The target is 14 kDa phosphohistidine phosphatase.

Target sequence: MAAEQLSGIPSVDIDPDGVFKYVLIRVRPAGAMAAREIVRGHAWAEYHADIYDKTAAEIEKQGYDCECLGGGRISHQSKEKKIHVYGYSVGFGRAKHSVSTKILKDEYPDYAVTWADEGY

Starting nanobody, numbered sequentially along the chain: QVQLQESGGGLVQPGGSLRLSCAASGFTFSDYSMYWVRQAPEKGLEWVSTILRSGDTPYYKDSVKGRFTVSRDNAKNTLYLQMNSLKPEDAAQYYCARRDYSSGGRLYRGQGTQVTVSS

Folding the sequences together gives this model.
């Protein structure tokens, strides 16, 4: 079952609106070669590590391994159907935002999803 | 210098209990989520439990849920694992760990404490 797909782990879980921290995470079933990247972003997090630690605990409970591939910020404007990812995590470094935007665009096909390495 | 020192392991019969402790120093303990991991012979490192830095949100591997309780005392820089209803499958070297966020969240662990479960 786990070897066939990573069911039960959404590709994207971000807050519906706002500007908040996000992390890009690689998820791999234990003992498998296949991996999938996921995006997590939440306004409740004081640090990128808060998002990663919570997500990692949930994923590891299911028997998967994970690794943070970096972070940044997301601006999510649901009324305007816009998502912009940018910046970096002090602790984890900059996510490859082009990967994050591809994942986000698949989840939000009607949105304008953009990215930049710069960020305040 | 980051230090994690586990203690409280030992030999116990199936169904018995042990309480592990982990003394932390060299970092601001209350800023870190903490982890218990274990390694049995012939197996790789296995995640057991996580407790978030606030101490109010624990997570458990399904096979230990209801038997193990993770807790922390941020004032004493100490992490705990109460292990009840121990089974032979729980025998392992148990490690306290924290994440090294500059390396993608790779775990830094102590020297470990041995838990042996025998009839």

All structures and outcomes here are computed predictions, not laboratory measurements.

## Trial 1: S54I

Problem: Relative to the starting design, the first reference, is the S54I variant a tighter or a looser binder?

Solution: Tighter, by prediction. In the binder's CDR2, Ser54 makes no lasting contact, whereas Ile54 rests against target Trp44 and Asp50. The branched hydrocarbon probably covers part of the tryptophan ring that a small, polar serine leaves exposed. S54I is carried forward into the reference.

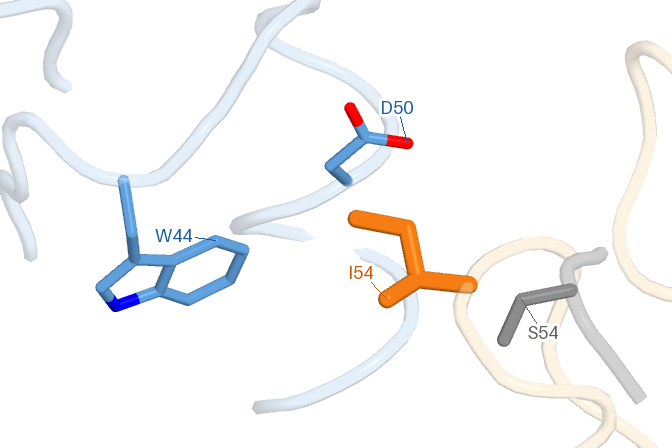
S54I beside target Trp44 and Asp50, with the old side chain in gray, the new one in orange and target residues in blue. Here and below, any dashes link polar atoms that lie close in one sampled model; the text counts only contacts that most of the models share.

## Trial 2: L52F/S103D

Problem: Is L52F/S103D any cause for concern about binding?

Solution: Yes, binding is predicted to worsen greatly. In the reference, binder Leu52 lies against target Asp53 and Lys54, while Ser103 in CDR3 has no regular partner. The variant cannot be placed reliably, so its contacts are unknown. A bulky ring or an extra negative charge facing an acidic surface could be responsible, and neither change is kept.

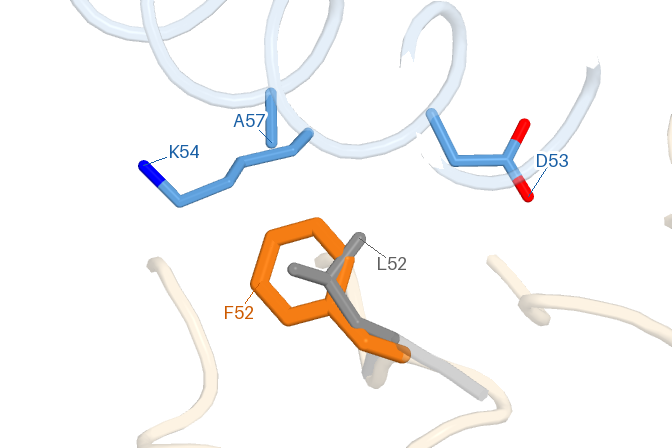
L52F overlaid on the reference pose, with target Asp53, Lys54 and Ala57.

## Trial 3: L52H

Problem: Does binding get worse or better with L52H?

Solution: Much worse, the prediction says. No dependable binding position emerges once histidine replaces binder Leu52. Its flat, polar ring may be a poor substitute for a leucine that fits against the carbon portions of target Asp53 and Lys54. Leucine stays.

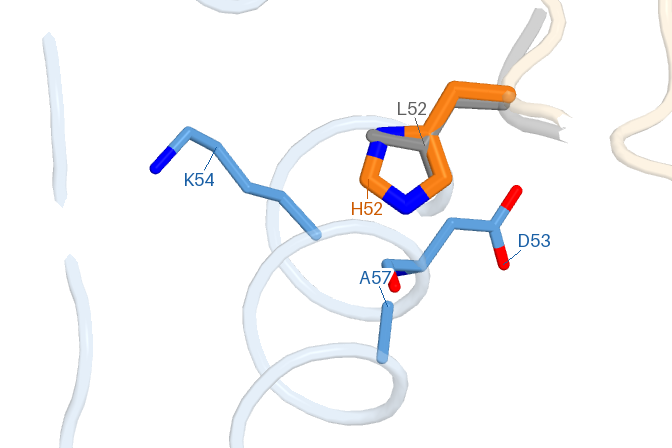
L52H overlaid on the reference pose, near target Asp53, Lys54 and Ala57.

## Trial 4: Y35H

Problem: Does the Y35H variant bind less or more avidly than the reference?

Solution: More avidly, as modelled. Tyr35 in the binder's CDR1 only grazes target Asp53 and Glu60, and His35 makes no persistent contact at all. No new interaction explains the gain, although a smaller ring may leave its neighbours more room. Y35H joins S54I in the reference.

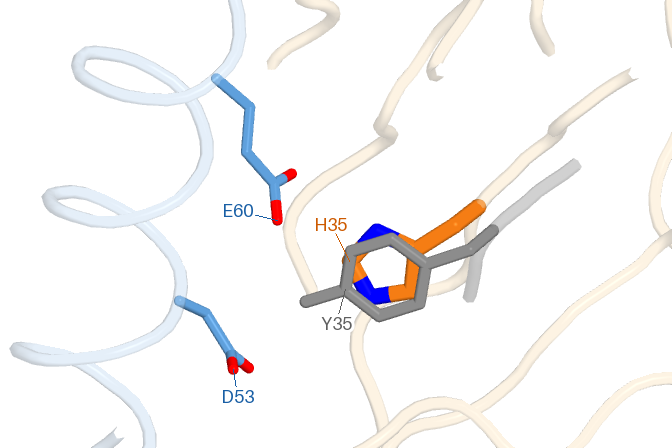
Y35H with target Asp53 and Glu60.

## Trial 5: G55D/S102A

Problem: Should G55D/S102A be avoided or adopted?

Solution: Adopted, since it boosts predicted binding. Binder position 55, in CDR2, has no steady partner as glycine or aspartate, and position 102, in CDR3, just brushes target Gly91 as serine or alanine. The contacts do not explain the improvement, and neither change can be credited alone. Both enter the reference.

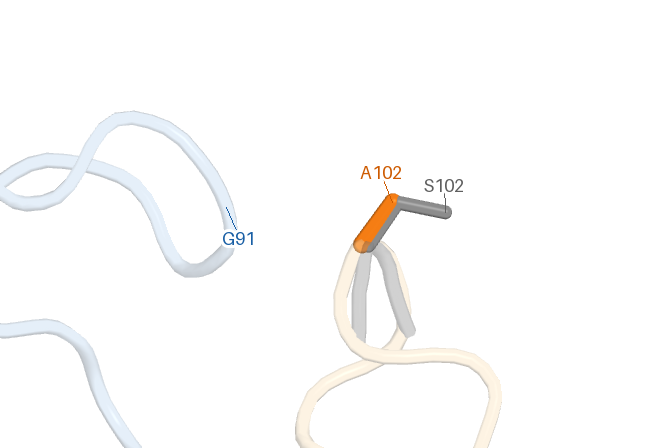
S102A beside target Gly91.

## Trial 6: H35Y/I54S

Problem: Should H35Y/I54S be expected to leave binding intact or alter it?

Solution: It is expected to alter it, much for the worse. Both binder positions return to their starting residues, and no reliable complex results. Losing the fit of Ile54 against target Trp44 and Asp50 is a plausible cause, but this trial cannot separate that from the return of tyrosine. The reference stands.

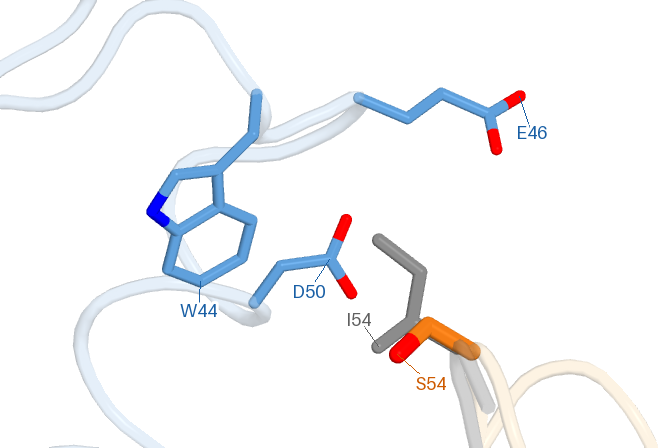
I54S overlaid on the reference pose, with target Trp44, Glu46 and Asp50.

## Trial 7: T50L/Y101H

Problem: Is the T50L/Y101H variant a tighter or a looser binder than the reference?

Solution: Far looser, by prediction. In the reference, CDR2 Thr50 sits against target Ala57. CDR3 Tyr101 lies against target Ala49, Asp53 and Phe92 and hydrogen-bonds to that aspartate. The variant's placement is uncertain: leucine may crowd the first site, histidine may fall short at the second, or both. The pair is dropped.

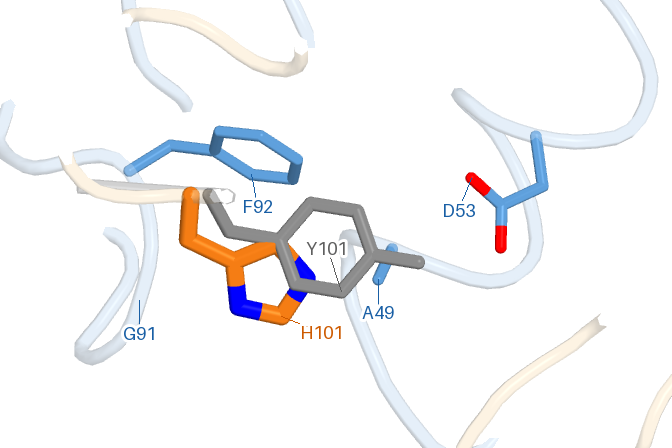
Y101H among target Ala49, Asp53, Gly91 and Phe92.

## Trial 8: L52E/R53L

Problem: Does L52E/R53L give any reason to worry about binding?

Solution: Yes, predicted binding falls steeply, with no trustworthy arrangement of the complex. Arg53 in the reference's CDR2 forms salt bridges with target Glu46 and Asp50 and leans on target Tyr47. Leucine cannot form those bridges, while glutamate at binder position 52 would bring a like charge near target Asp53. Either could hurt, and neither is retained.

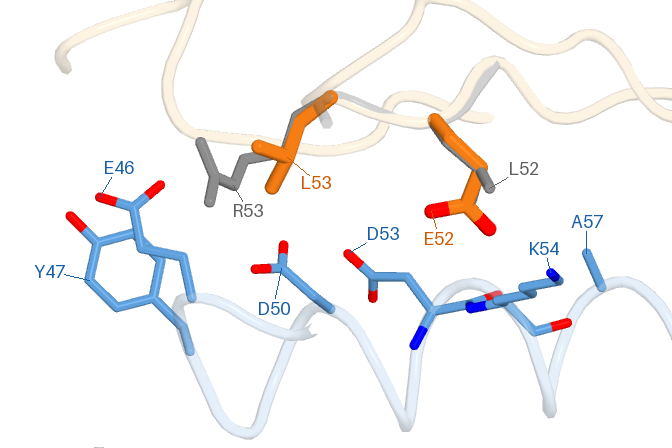
L52E/R53L overlaid on the reference pose, with target Glu46, Tyr47, Asp50, Asp53, Lys54 and Ala57.

## Trial 9: I54F/S103E

Problem: With I54F/S103E, does binding get worse or better?

Solution: Far worse, as computed, and the new contacts cannot be read with confidence. Phenylalanine may not fit where binder Ile54 meets target Trp44 and Asp50. Binder Ser103 lightly touches target Glu67, so a glutamate there could be repelled. The two effects are not separated, and the reference is unchanged.

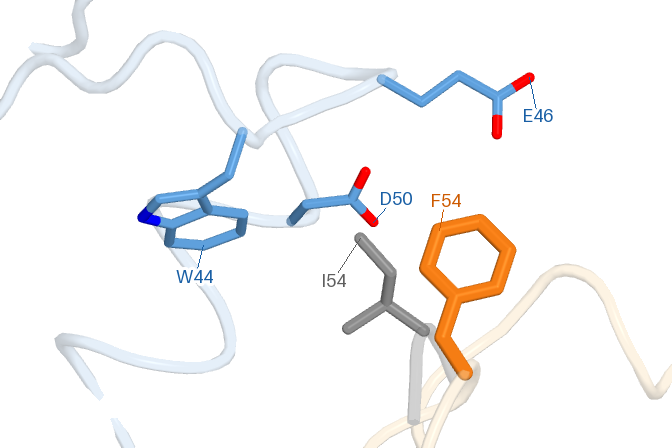
I54F with target Trp44, Glu46 and Asp50.

## Trial 10: R53Y/Y101T

Problem: Does the R53Y/Y101T variant hold the target less or more avidly than the reference?

Solution: Much less avidly, by prediction, and without a settled binding position. Tyrosine lacks the charge that binder Arg53 offers target Glu46 and Asp50. Threonine is probably too short to span target Ala49, Asp53 and Phe92 as binder Tyr101 does. Each change's share is unknown, and both are discarded.

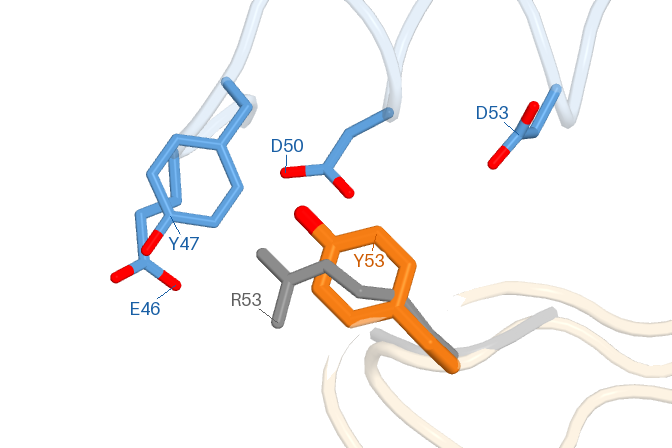
R53Y overlaid on the reference pose, with target Glu46, Tyr47, Asp50 and Asp53.

## Trial 11: R53G/G104M

Problem: Should R53G/G104M be avoided or adopted?

Solution: Avoided, since predicted binding drops sharply and the complex is poorly defined. R53G removes the binder side chain that bridges to target Glu46 and Asp50. In CDR3, Gly104 makes a backbone-to-backbone hydrogen bond with target Cys68, a close approach that may depend on glycine's small size and flexibility. Either change could account for the drop.

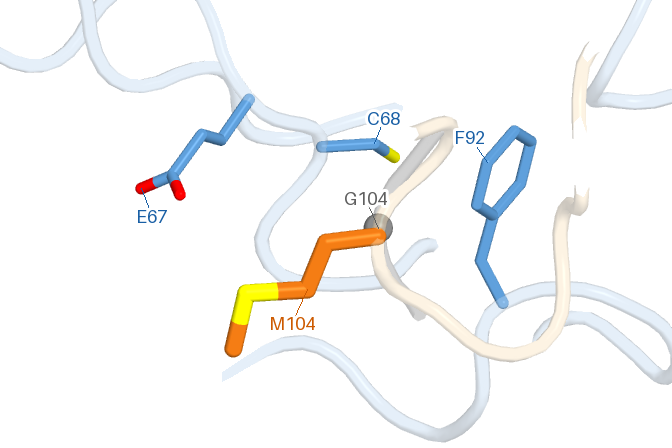
G104M near target Glu67, Cys68 and Phe92.

## Trial 12: I54A

Problem: Is I54A expected to leave binding intact or alter it?

Solution: It alters predicted binding, greatly for the worse, and leaves the binder's placement in doubt. Alanine is nonpolar, but its lone methyl group probably cannot reach target Trp44 and Asp50 as isoleucine does. Size seems to matter here as well as hydrophobicity, and the binder keeps Ile54.

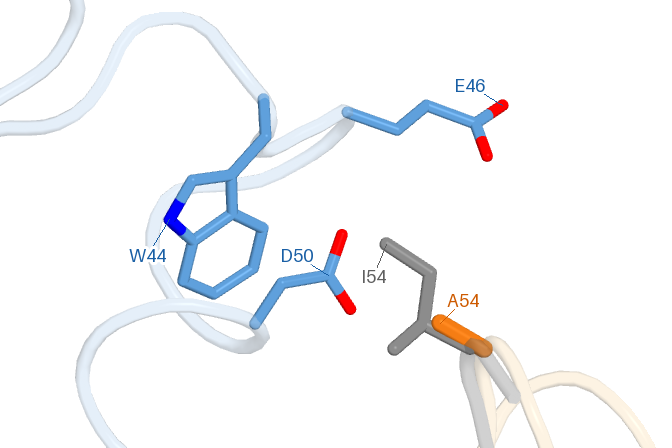
I54A overlaid on the reference pose, with target Trp44, Glu46 and Asp50.

## Trial 13: H35Y

Problem: Relative to the reference, does H35Y make a tighter or a looser binder?

Solution: Looser, as modelled. Binder His35 has no stable contact, and Tyr35 gains a hydrogen bond to target Asp53, so the contacts alone do not explain the loss. An added hydrogen bond need not improve a design. The decline is milder than with H35Y/I54S, suggesting that I54S adds to the damage in that pair. Histidine stays.

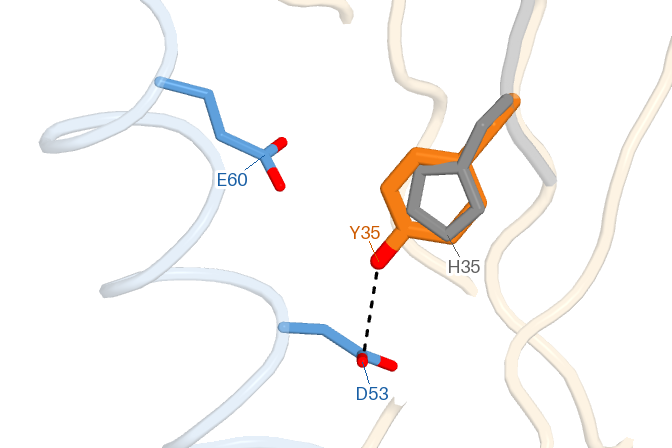
H35Y with target Asp53 and Glu60.

## Trial 14: S33H

Problem: Is S33H any cause for concern about binding?

Solution: Yes, binding is predicted to worsen greatly. Ser33 in CDR1 nestles against target Asp53 and hydrogen-bonds to it. Histidine still touches that residue but bonds instead to target Asp50, which it also presses against, and to the backbone of target Ala49.

Elsewhere, binder His35 and Trp47 gain contacts with target Asp53 and Ala57 respectively, and binder Tyr59 gains a hydrogen bond to target Lys54. However, target Asp53 loses its packing with binder Leu52 and its hydrogen bond with binder Tyr101, and the salt bridge from binder Arg99 to target Glu60 disappears. The larger ring apparently shifts the interface at too high a cost, so serine stays.

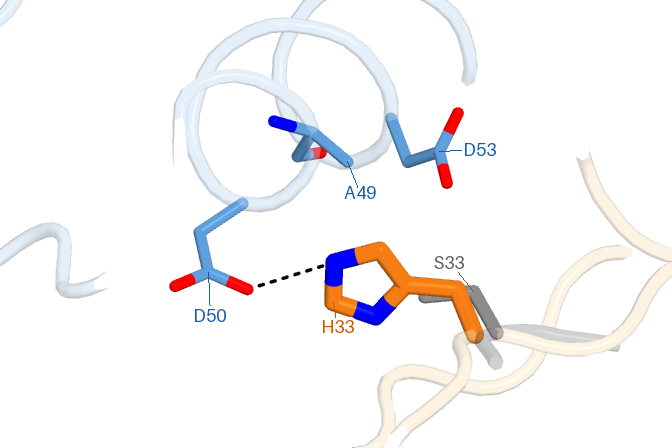
S33H beside target Ala49, Asp50 and Asp53.

## Trial 15: T50V

Problem: Does binding get worse or better with T50V?

Solution: Worse, according to the prediction. Binder Thr50 sits against target Ala57, whereas Val50 only skims it. The two side chains are nearly the same size, so threonine's hydroxyl may help hold the local shape, although it makes no hydrogen bond to the target. Threonine is retained.

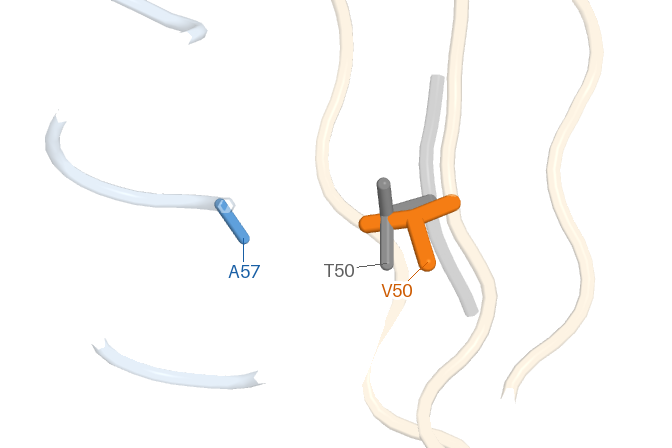
T50V beside target Ala57.

## Trial 16: I54Y

Problem: Does the I54Y variant bind less or more avidly than the reference?

Solution: Far less avidly, as computed. Despite its greater size, binder Tyr54 makes only glancing contact with target Trp44 and Asp50, where isoleucine fits closely. Together with the serine and alanine results, this suggests that the site suits a medium-sized, branched, nonpolar side chain. The phenylalanine pair is consistent with that reading, and isoleucine remains.

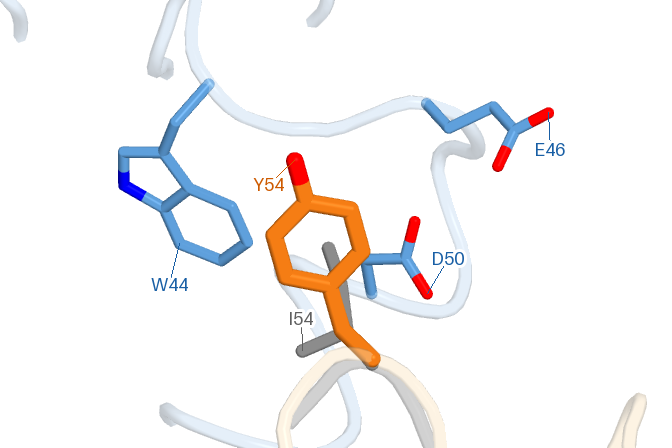
I54Y with target Trp44, Glu46 and Asp50.

## Trial 17: R99N

Problem: Should R99N be avoided or adopted?

Solution: Avoided, since modelled binding drops heavily and no convincing complex forms. In the reference, CDR3 Arg99 lies against target Tyr52 and forms salt bridges with target Asp53 and Glu60. Asparagine is short and neutral, so it probably lacks both the reach and the attraction needed to engage those acids.

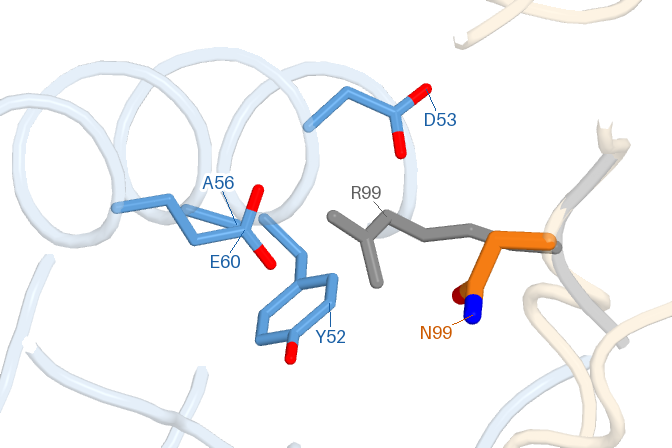
R99N overlaid on the reference pose, with target Tyr52, Asp53, Ala56 and Glu60.

## Trial 18: S33K

Problem: Should S33K be expected to leave binding intact or alter it?

Solution: It is expected to alter it, much for the worse. Lysine might seem a natural partner for target Asp53, yet the variant has no reliable placement. Binder Ser33 already reaches that aspartate, so there is probably no room for a long side chain, even one of complementary charge. The change is dropped.

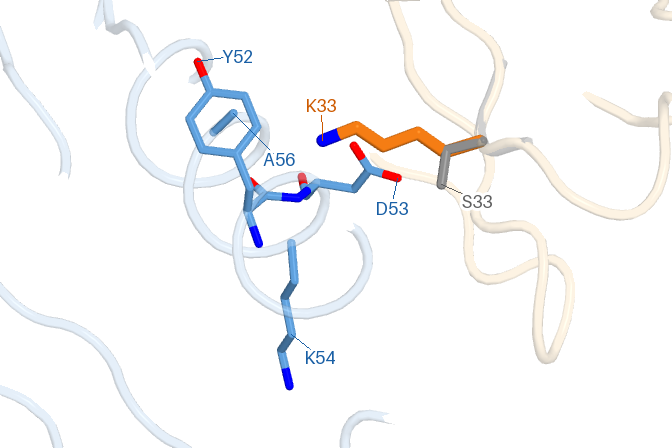
S33K overlaid on the reference pose, with target Tyr52, Asp53, Lys54 and Ala56.

## Trial 19: S33F

Problem: Is the S33F variant a tighter or a looser binder than the reference?

Solution: Far looser, by prediction, with its position on the target unresolved. Phenylalanine adds bulk and cannot supply the hydrogen bond from binder Ser33 to target Asp53. Histidine, lysine and phenylalanine differ in chemistry but are all larger than serine, which points to crowding as the shared problem. The reference stands.

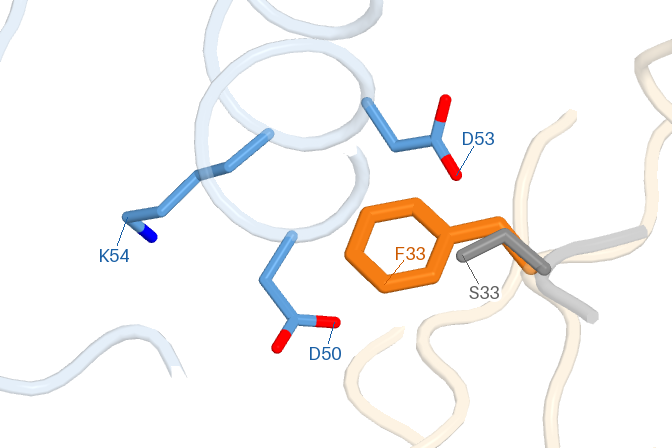
S33F beside target Asp50, Asp53 and Lys54.

## What the predictions favor

The best design overall is S54I/Y35H/G55D/S102A, reached in trial 5. It is predicted to bind far better than the starting nanobody, and its interface is modelled with confidence.

Final sequence: QVQLQESGGGLVQPGGSLRLSCAASGFTFSDYSMHWVRQAPEKGLEWVSTILRIDDTPYYKDSVKGRFTVSRDNAKNTLYLQMNSLKPEDAAQYYCARRDYASGGRLYRGQGTQVTVSS

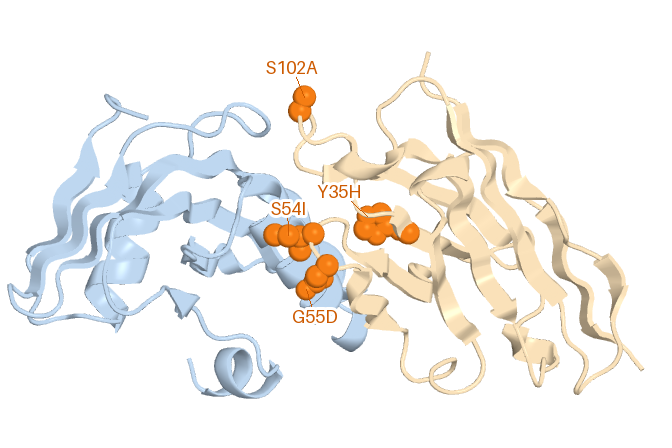
The whole final complex, with the target in pale blue, the binder in pale orange and side chains that differ from the start as orange spheres.

The predictions favor a binder that meets the target's acidic helical face with well-placed positive charges. Binder Arg53 pairs with target Glu46 and Asp50, and binder Arg99 with target Asp53 and Glu60. Target Asp53 is the hub, also receiving hydrogen bonds from the binder's small Ser33 and aromatic Tyr101 and packing from its aliphatic Leu52. Binder Gly104 adds a backbone link to target Cys68. The case for the binder's Arg53, Tyr101 and Gly104 is less direct, since they are changed only in pairs.

Around this core, the predictions favor isoleucine at binder position 54 against target Trp44, threonine at binder position 50 against target Ala57, and histidine over tyrosine at binder position 35. The binder's Asp55 and Ala102 are supported only as a pair. Its Trp47 and Tyr59 cover the helix farther along but are untested.

The changes to avoid in the binder are bulk at position 33, histidine at 52, a small or aromatic residue at 54 and loss of the arginine at 99. With less certainty, the predictions also argue against removing binder Arg53 or placing new acidic side chains close to the target's own.